Side-chain replacements in a nanobody against a staphylococcal eL8-family protein

A protein surface that mixes nonpolar side chains, charged groups and the edge of a β-strand poses a chemical problem: a binder must cover the greasy parts while finding partners for the polar groups it takes out of water. The target here, a ribosomal protein eL8/eL30/eS12/Gadd45 domain-containing protein from Staphylococcus, presented such a surface to a 125-residue nanobody. Every structure and every effect on binding described below was computed rather than measured, with outcomes judged by how a structure prediction model scored the interface.

Target sequence: MNQQQILNFLGLAMRAGKVKTGESVILAELKKHRLKLVLIASDASDNTKNNLINKCHSYQTPYRIISHRDDLGDALGKSARVNIGITDQGFAKKLMSMIDE

Starting nanobody: EVQLQASGGGFVQPGGSLRLSCAASGYTFDIYAMGWFRQAPGKEREFVSAIYPAPDSTTYYADSVKGRFTISRDNSKNTVYLQMNSLRAEDTATYYCAPLLNHTGFRRPSYYDYWGQGTQVTVSS

Computed backbone of the complex, before any changes:
């Protein structure tokens, strides 16, 4: 699946109310096991990626490194985003299928 | 700087086996998926296999190697492996490993910036 199709589907998830963003929000939702997938911008620093991934490991939440922060922000109708949480298992499974295809 | 040292190649008869290793350094190995690619003379580099890191650790294989090749990783050694069984003449190629810096399109060699020297696998009677 190409990147634009994935970003379009991410926009659908946002409109359906199934997306969280912001570091403190993501951490809170991870602790409550409410995130089914975490997306991380490929242009985030290694330190930023490692910190997010360590949290994902701690709370047994899958993650994928995709796109760039500006494109992720645009897909959500927002400014640049380095982290994005998907709260719905159906949307998360579809996104992982599209990314891994 | 990212360094990738692929090894374990050699000459083998059809039906034989080889185990490739790729030692990686210069980046945080544990956070990236790793892939194996190969390139035969006069052909484009092509996807062979990939392995995602924990927690899901999912593996993927090109159809041409499914059931014959097994990818694995050892984070304590920053190393990814490719166990190649039931080798065929068409498996002859230089094999390269690469970190998957973007999980979208991981099967596409053009999305990768870091390639080592690779290791030669030659399957011939």
């Amino acid at each position: 699946m190409n990147q634009q199709q994935i970003l379009n589907f991410l926009g659908l998830a946002m409109r359906a109310g199934k997306v969280k963003t912001g570091e403190s929000v993501i951490l809170a939702e991870l602790k409550k096991h409410r995130l089914k997938l975490v997306l991380i911008a490929s242009d985030a620093s290694d330190n930023t990626k490692n910190n997010l991934i360590n949290k994902c490991h701690s709370y047994q939440t899958p993650y994928r490194i995709i796109s760039h922060r500006d494109d992720l922000g645009d897909a959500l109708g927002k400014s640049a985003r380095v982290n994005i949480g998907i709260t719905d298992q159906g949307f998360a499974k579809k996104l992982m299928s599209m990314i891994d295809e | 700087e990212v360094q990738l040292q692929a090894s374990g190649g050699g000459f083998v008869q059809p039906g034989g086996s080889l185990r490739l290793s790729c030692a990686a350094s210069g980046y945080t190995f544990d956070i990236y998926a790793m892939g194996w690619f190969r390139q035969a003379p006069g052909k484009e580099r092509e996807f062979v296999s990939a392995i995602y890191p924990a927690p899901d650790s999912t593996t993927y294989y090109a159809d041409s190697v499914k059931g014959r090749f097994t990818i694995s990783r050892d984070n304590s050694k920053n190393t990814v492996y490719l166990q190649m069984n039931s080798l065929r003449a068409e498996d002859t190629a230089t094999y390269y490993c690469a970190p998957l810096l973007n999980h979208t399109g991981f099967r596409r060699p053009s999305y990768y910036d870091y390639w080592g020297q690779g290791t030669q696998v030659t399957v011939s009677s």

Residues are numbered sequentially along each chain, not by an antibody scheme. In the starting model, the nanobody's CDR1 loop lay against target Lys49, Asn50 and Ile53, while CDR2 reached target His57, Tyr63, Arg64 and Asp100. CDR3 met the strand at target Ile65 and extended to Asp100 and Glu101. Each design was made from the running best, initially this nanobody, and compared with it. All replacements were in the binder.

1. Y52L replaced a CDR2 tyrosine that packed against target Arg64 and Asp100 and hydrogen-bonded to the aspartate. The design was about level by the score and was not kept. Leu52 only grazed those residues, so the ring and its hydrogen bond appeared dispensable in this background, at least with a nonpolar substitute.

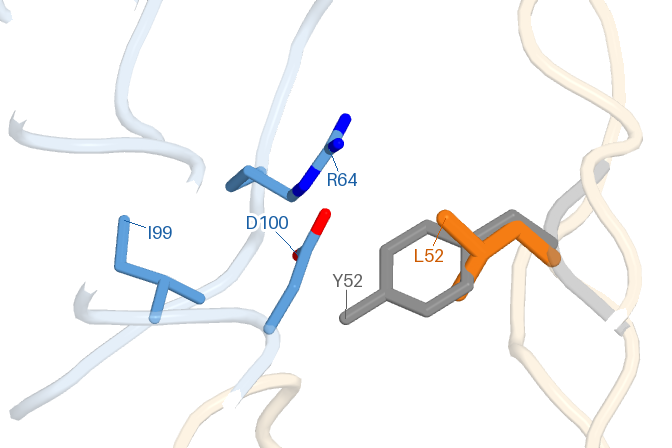
Y52L beside target Arg64, Ile99 and Asp100, with the old side chain in gray, the new one in orange and the target residues in blue. The close-ups each come from a single predicted structure, whose polar contacts are dashed; the text counts only contacts that most of the models share.

2. H103K changed a CDR3 histidine that rested on target Arg64 and Ile65 and hydrogen-bonded to the Ile65 backbone, partly through its own main chain. By the score the design was far inferior, and it was discarded. The model could not place the binder with confidence. Lysine probably could not reproduce the compact ring's fit against the strand, and it would bring a positive charge near Arg64.

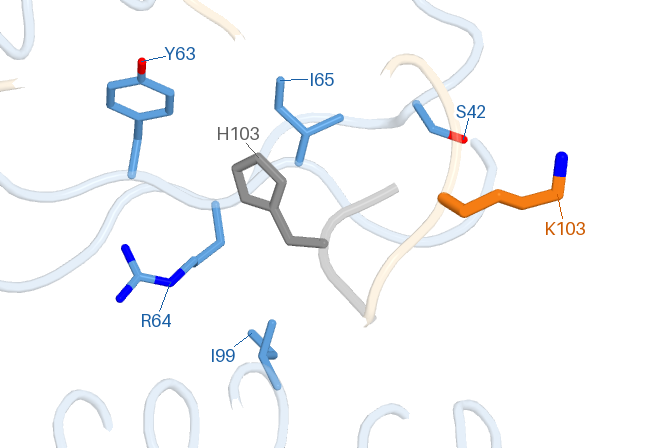
H103K, laid onto the earlier design's pose, with target Tyr63, Arg64 and Ile65.

3. T58K altered a CDR2 threonine that had no consistent contact with the target. This design was superior by the score and became the running best. Lys58 sat near target Arg64, a pairing of like charges that does not explain the gain. The benefit may have been indirect, since binder Pro55 and Asp56 now packed against target Thr61 and Pro62, respectively.

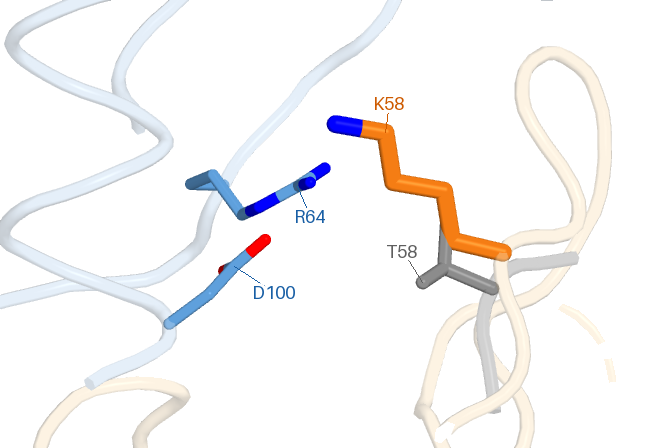
T58K with target Arg64 and Asp100.

4. Y32F and K58D were made together. In CDR1, Tyr32 had hydrogen-bonded to target Asp46 and Lys49 and packed on Ile65, while Lys58 lay near target Arg64. The pair proved far inferior by the score and was dropped. No reliable binding arrangement emerged. Loss of the tyrosine hydroxyl or a new acid in the vicinity of target Asp100 could have been responsible, but the effects could not be separated.

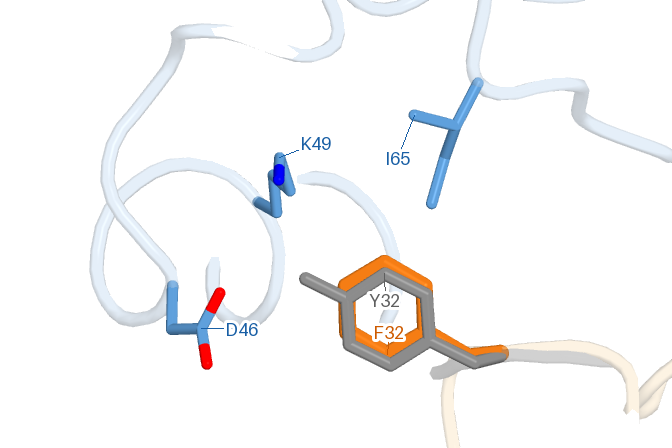
Y32F, laid onto the earlier design's pose, with target Asp46, Lys49 and Ile65.

5. K58N removed the charge near target Arg64, and the accompanying F106I replaced a CDR3 ring that lay against target Asp100. The score was essentially unchanged, and the running best stood. Ile106 still packed on Asp100, Asn58 brushed Arg64 and Asp100, and binder Tyr32 lost its hydrogen bond to target Asp46. Unless the replacements offset each other, neither the charge nor the ring was essential.

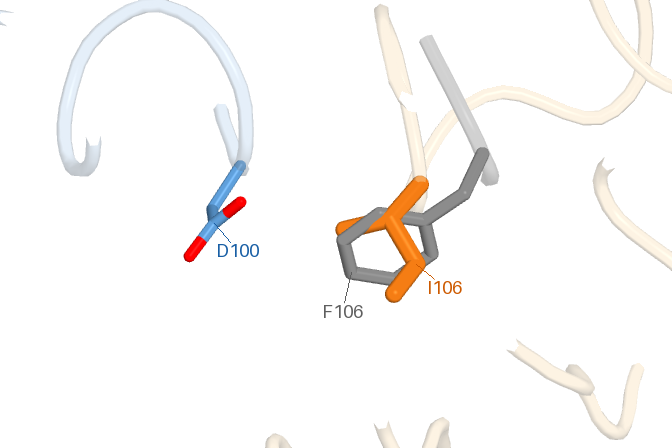
F106I with target Asp100.

6. N102F enlarged a CDR3 residue that had only skimmed target Ser42, Ile65, Ile66 and Ser67. The result, inferior by the score, was set aside. Phe102 packed against Ser42, but a large hydrophobic ring probably gained little from so small and polar a partner, and it may have crowded the approach to the strand.

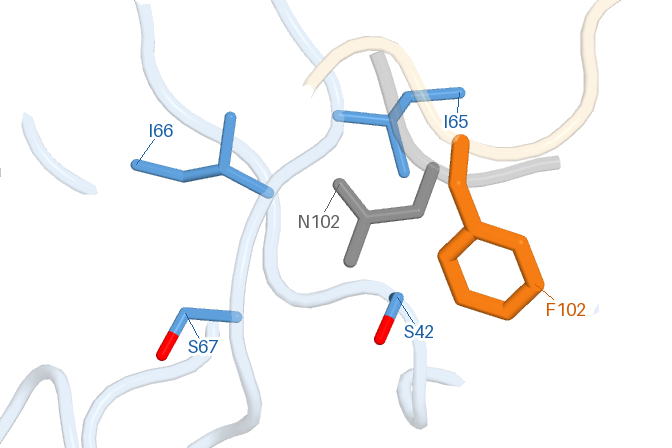
N102F with target Ser42, Ile65, Ile66 and Ser67.

7. N102V put a small, branched side chain in place of the same loosely engaged asparagine. The design scored about the same and was not adopted. Val102 packed on target Ile66 and binder Phe106 reached target Glu101. Meanwhile binder Lys58 was no longer close to target Arg64, and binder Arg107 lost its hydrogen bond to the target Asp100 backbone. Position 102 seemed to accommodate a small side chain, polar or not, more readily than a ring.

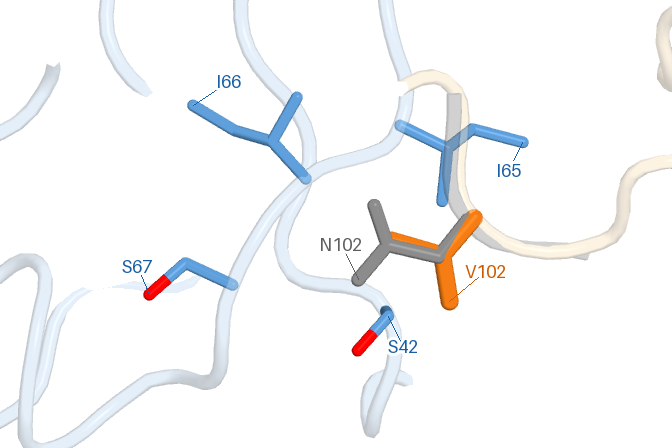
N102V with target Ser42, Ile65, Ile66 and Ser67.

8. R107K exchanged one positive CDR3 side chain for another, where the arginine had hydrogen-bonded to the backbone of target Asp100. It was inferior by the score and was not retained. Lys107 found no lasting contact, although binder Ala54 gained a backbone hydrogen bond to target His57. Arginine's longer reach and broad guanidinium group may have suited this spot better, but design 7 had lost the same bond without penalty, so that bond alone was an incomplete explanation.

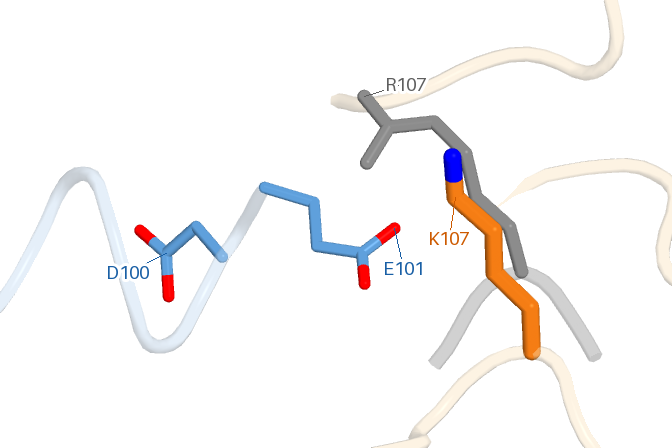
R107K with target Asp100 and Glu101.

9. Y52F and L100K came as a pair. Tyr52 had packed on target Arg64 and Asp100 and hydrogen-bonded to the latter, whereas Leu100 in CDR3 had no regular target contact. Superior by the score, this design took over as the running best. Phe52 kept the packing, and Lys100 also stayed clear of the target. Binder Ile31 and Leu101 gained contact with target Ile65, and binder Ala54 bonded through its backbone to target His57. In exchange, binder Ile31 lost its backbone hydrogen bond to target Tyr63, and Tyr32 lost its bonds to target Asp46 and Lys49. Closer packing around Ile65 may have helped, but this comparison could not credit either replacement.

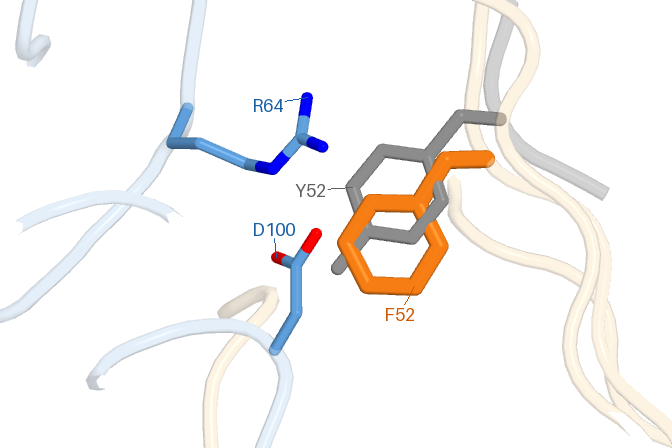
Y52F with target Arg64 and Asp100.

10. H103F and G105L both changed CDR3. His103 had packed along target Tyr63, Arg64 and Ile65 and bonded to the Ile65 backbone, while Gly105 lightly touched target Ile99 and Glu101. The score marked the design as far inferior, and it went no further. Its position on the target was left uncertain. Phenylalanine lacks histidine's hydrogen-bonding nitrogens, and leucine adds bulk where glycine lets a backbone come close, so either could have disrupted the fit.

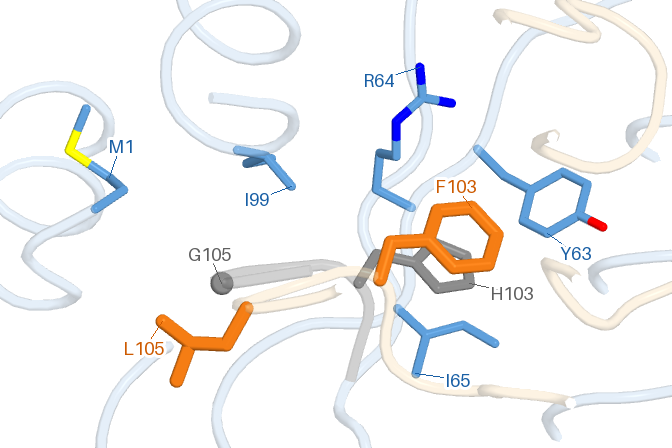
H103F and G105L with target Tyr63, Arg64, Ile65 and Ile99.

11. F52Y returned the hydroxyl to the ring packed against target Arg64 and Asp100. The design was superior by the score and was carried forward as the running best. Tyr52 packed as before, without regaining its hydrogen bond. Elsewhere, binder Gly105 formed main-chain hydrogen bonds with target Ile99 and Asp100, and framework Tyr60 packed on target Glu101. The contacts of binder Ile31, Ala54 and Leu101 with target Lys49, His57 and Ile65, respectively, lapsed. A subtle reseating of the binder probably accounted for the gain. Because this design differed from design 3 only by L100K, it also showed that Lys100 helped, presumably indirectly.

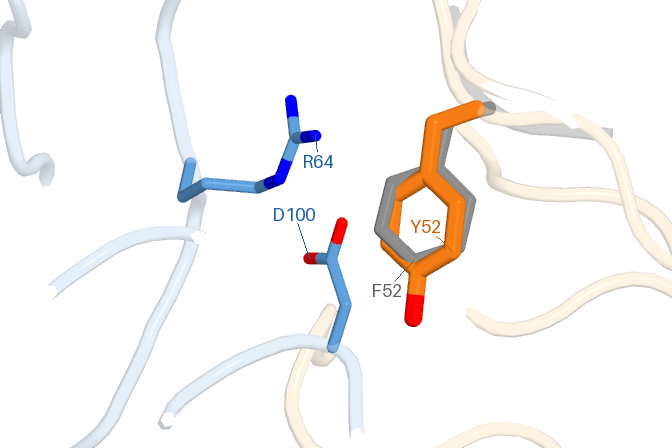
F52Y with target Arg64 and Asp100.

12. Y52F was combined with P55K in CDR2. Tyr52 had lain on target Arg64 and Asp100, and Pro55 had nestled against target Gln60, Thr61, Pro62 and Tyr63. The combination was far inferior by the score and was abandoned. The binder shifted, leaving Lys55 against target Asn54 and Phe52 on Arg64 alone. Binder Ile31 moved from target Ile53 and Ile65 to Asp46, and binder Pro53 from target Tyr63 to Ile53. Since Phe52 had been accommodated in design 9, losing the rigid proline was the likelier main cause.

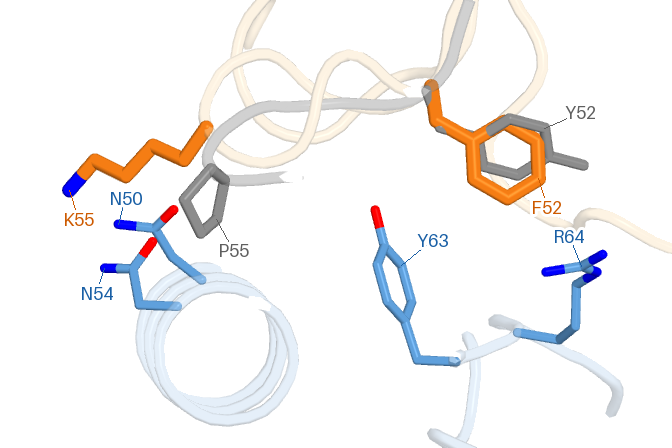
P55K and Y52F, with the old binder laid onto the new pose, near target Asn50, Asn54, Tyr63 and Arg64.

13. P55L alone replaced the proline that fitted against target residues Gln60 to Tyr63. This design was far inferior by the score, leaving the running best in place. Leu55 packed on target His57 and Pro62 instead. Binder Tyr52 regained its hydrogen bond to target Asp100, but binder Ile31, Asp56 and Tyr60 lost their packing on target Ile65, Pro62 and Glu101, respectively. Nonpolar character was evidently not enough, and proline's compact shape and restraint of the loop probably mattered.

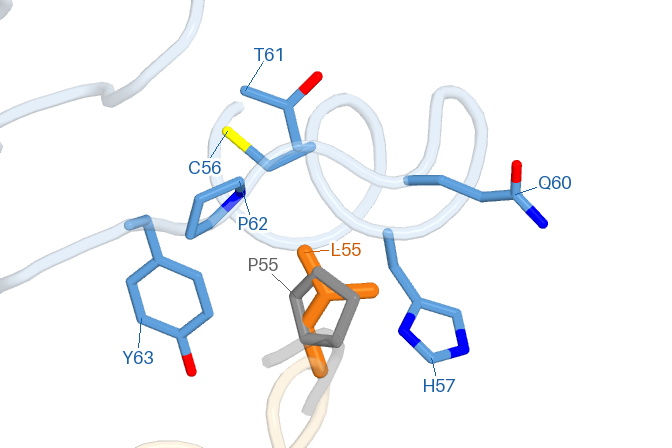
P55L with target His57, Gln60, Thr61, Pro62 and Tyr63.

14. L101F enlarged a CDR3 leucine that made only glancing contact with target Ile65. Far inferior by the score, the design was rejected. Phe101 packed on target Lys49 and Ile65, while binder Ile31 lost its own contact with Ile65. The ring may have displaced a better-fitting neighbour.

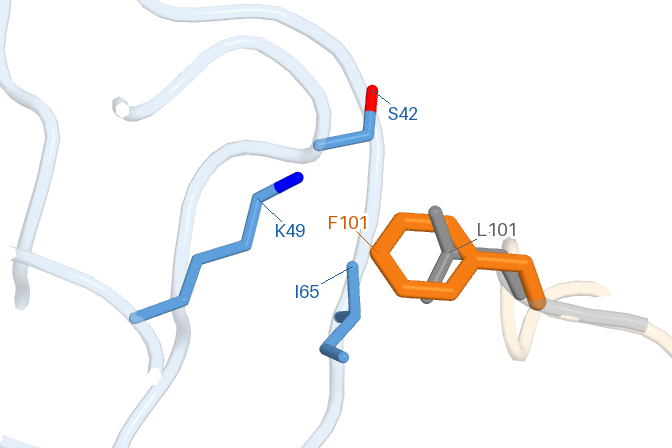
L101F with target Ser42, Lys49 and Ile65.

15. Y52N was paired with L101F, replacing the ring on target Arg64 and Asp100 and the leucine at the fringe of target Ile65. The outcome was far inferior by the score, and neither replacement was kept. Asn52 hydrogen-bonded to Asp100 but lost the packing, and Phe101 scarcely reached target Ser42 and Ile65. CDR1 recovered contacts with target Lys49 and Tyr63, yet binder Ile31 again left Ile65 and binder His103 came off Tyr63. L101F had been very costly by itself, so the asparagine's share was unclear.

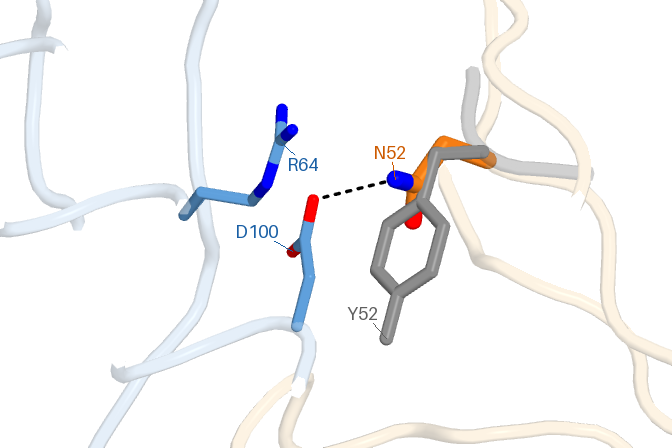
Y52N with target Arg64 and Asp100.

16. Y52D put a short acid in place of the tyrosine lying against target Arg64 and Asp100. By the score it was far inferior, and it was not taken up. The model found no dependable placement for the binder. Although aspartate might have paired with Arg64, repulsion from Asp100 and the cost of burying a charge probably prevailed, whereas neutral leucine had been tolerated.

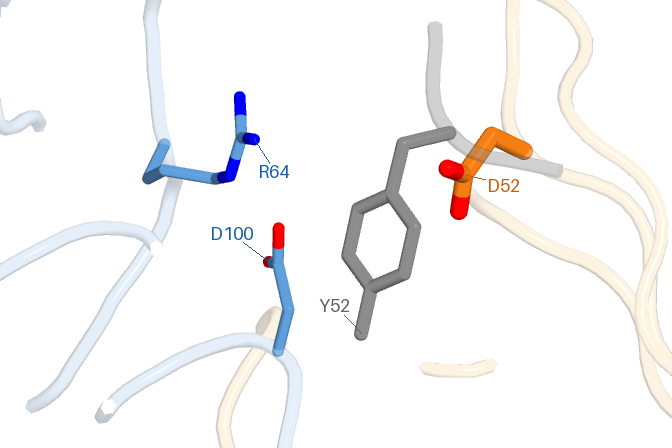
Y52D with target Arg64 and Asp100.

17. T104L changed a CDR3 threonine in light contact with target Met1, Ile6, Ile65, Ile66 and Ile99. The design was inferior by the score, and the running best remained. Leu104 packed on Ile99, but neighbouring Gly105 lost its main-chain hydrogen bond to target Asp100. The larger side chain probably nudged the loop out of position, despite the nonpolar surroundings.

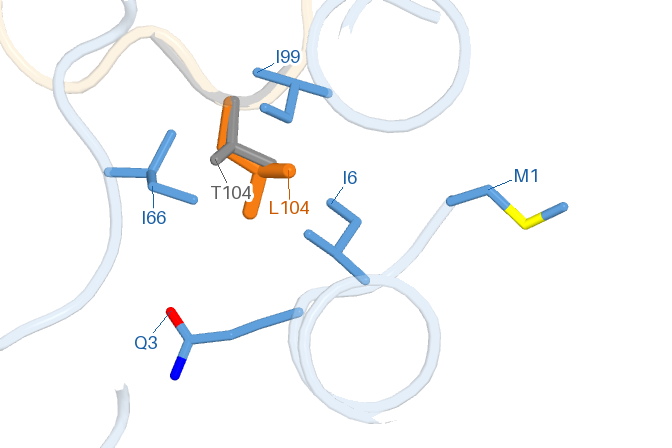
T104L with target Met1, Gln3, Ile6, Ile66 and Ile99.

Design 11 was the best overall. It was far superior to the starting nanobody by the score, and its interface was predicted with confidence. It differed from the start only by T58K and L100K, neither of which packed against the target.

Final nanobody: EVQLQASGGGFVQPGGSLRLSCAASGYTFDIYAMGWFRQAPGKEREFVSAIYPAPDSKTYYADSVKGRFTISRDNSKNTVYLQMNSLRAEDTATYYCAPKLNHTGFRRPSYYDYWGQGTQVTVSS

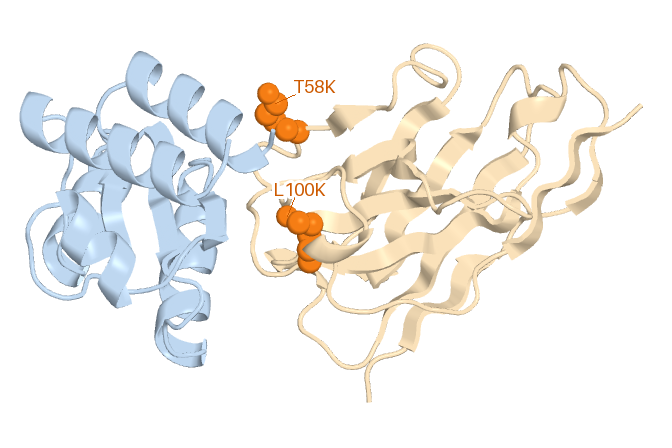
The whole final complex, with the target in pale blue, the binder in pale orange and the side chains that differ from the start as orange spheres.

For this target, the predictions favored a binder that followed the strand from Tyr63 to Ile65 and gripped the surface on either side. Along the strand they favored binder His103, hydrogen-bonded to the Ile65 backbone, and an acidic Asp56 paired with target Arg64. On one side, binder Ile31 covered target Ile53 and Ile65, Pro53 lay on target Tyr63, and the rigid Pro55 fitted the target's Gln60 to Pro62 loop. On the other, binder Gly105 and Phe106 made main-chain bonds in the region of target Ile99 and Asp100, supported by framework Tyr60. Position 52 was best served by a neutral side chain that could pack on target Arg64 and Asp100, preferably tyrosine. Arginine was preferred to lysine at 107, and the lysines at 58 and 100 seemed to help indirectly.

The predictions disfavored an acid at binder position 52, replacement of Pro55 or His103, and extra bulk at 101, 102 or 104. Each of those larger side chains found new packing yet scored lower, so an added contact had to be weighed against its effect on the fit of the whole loop.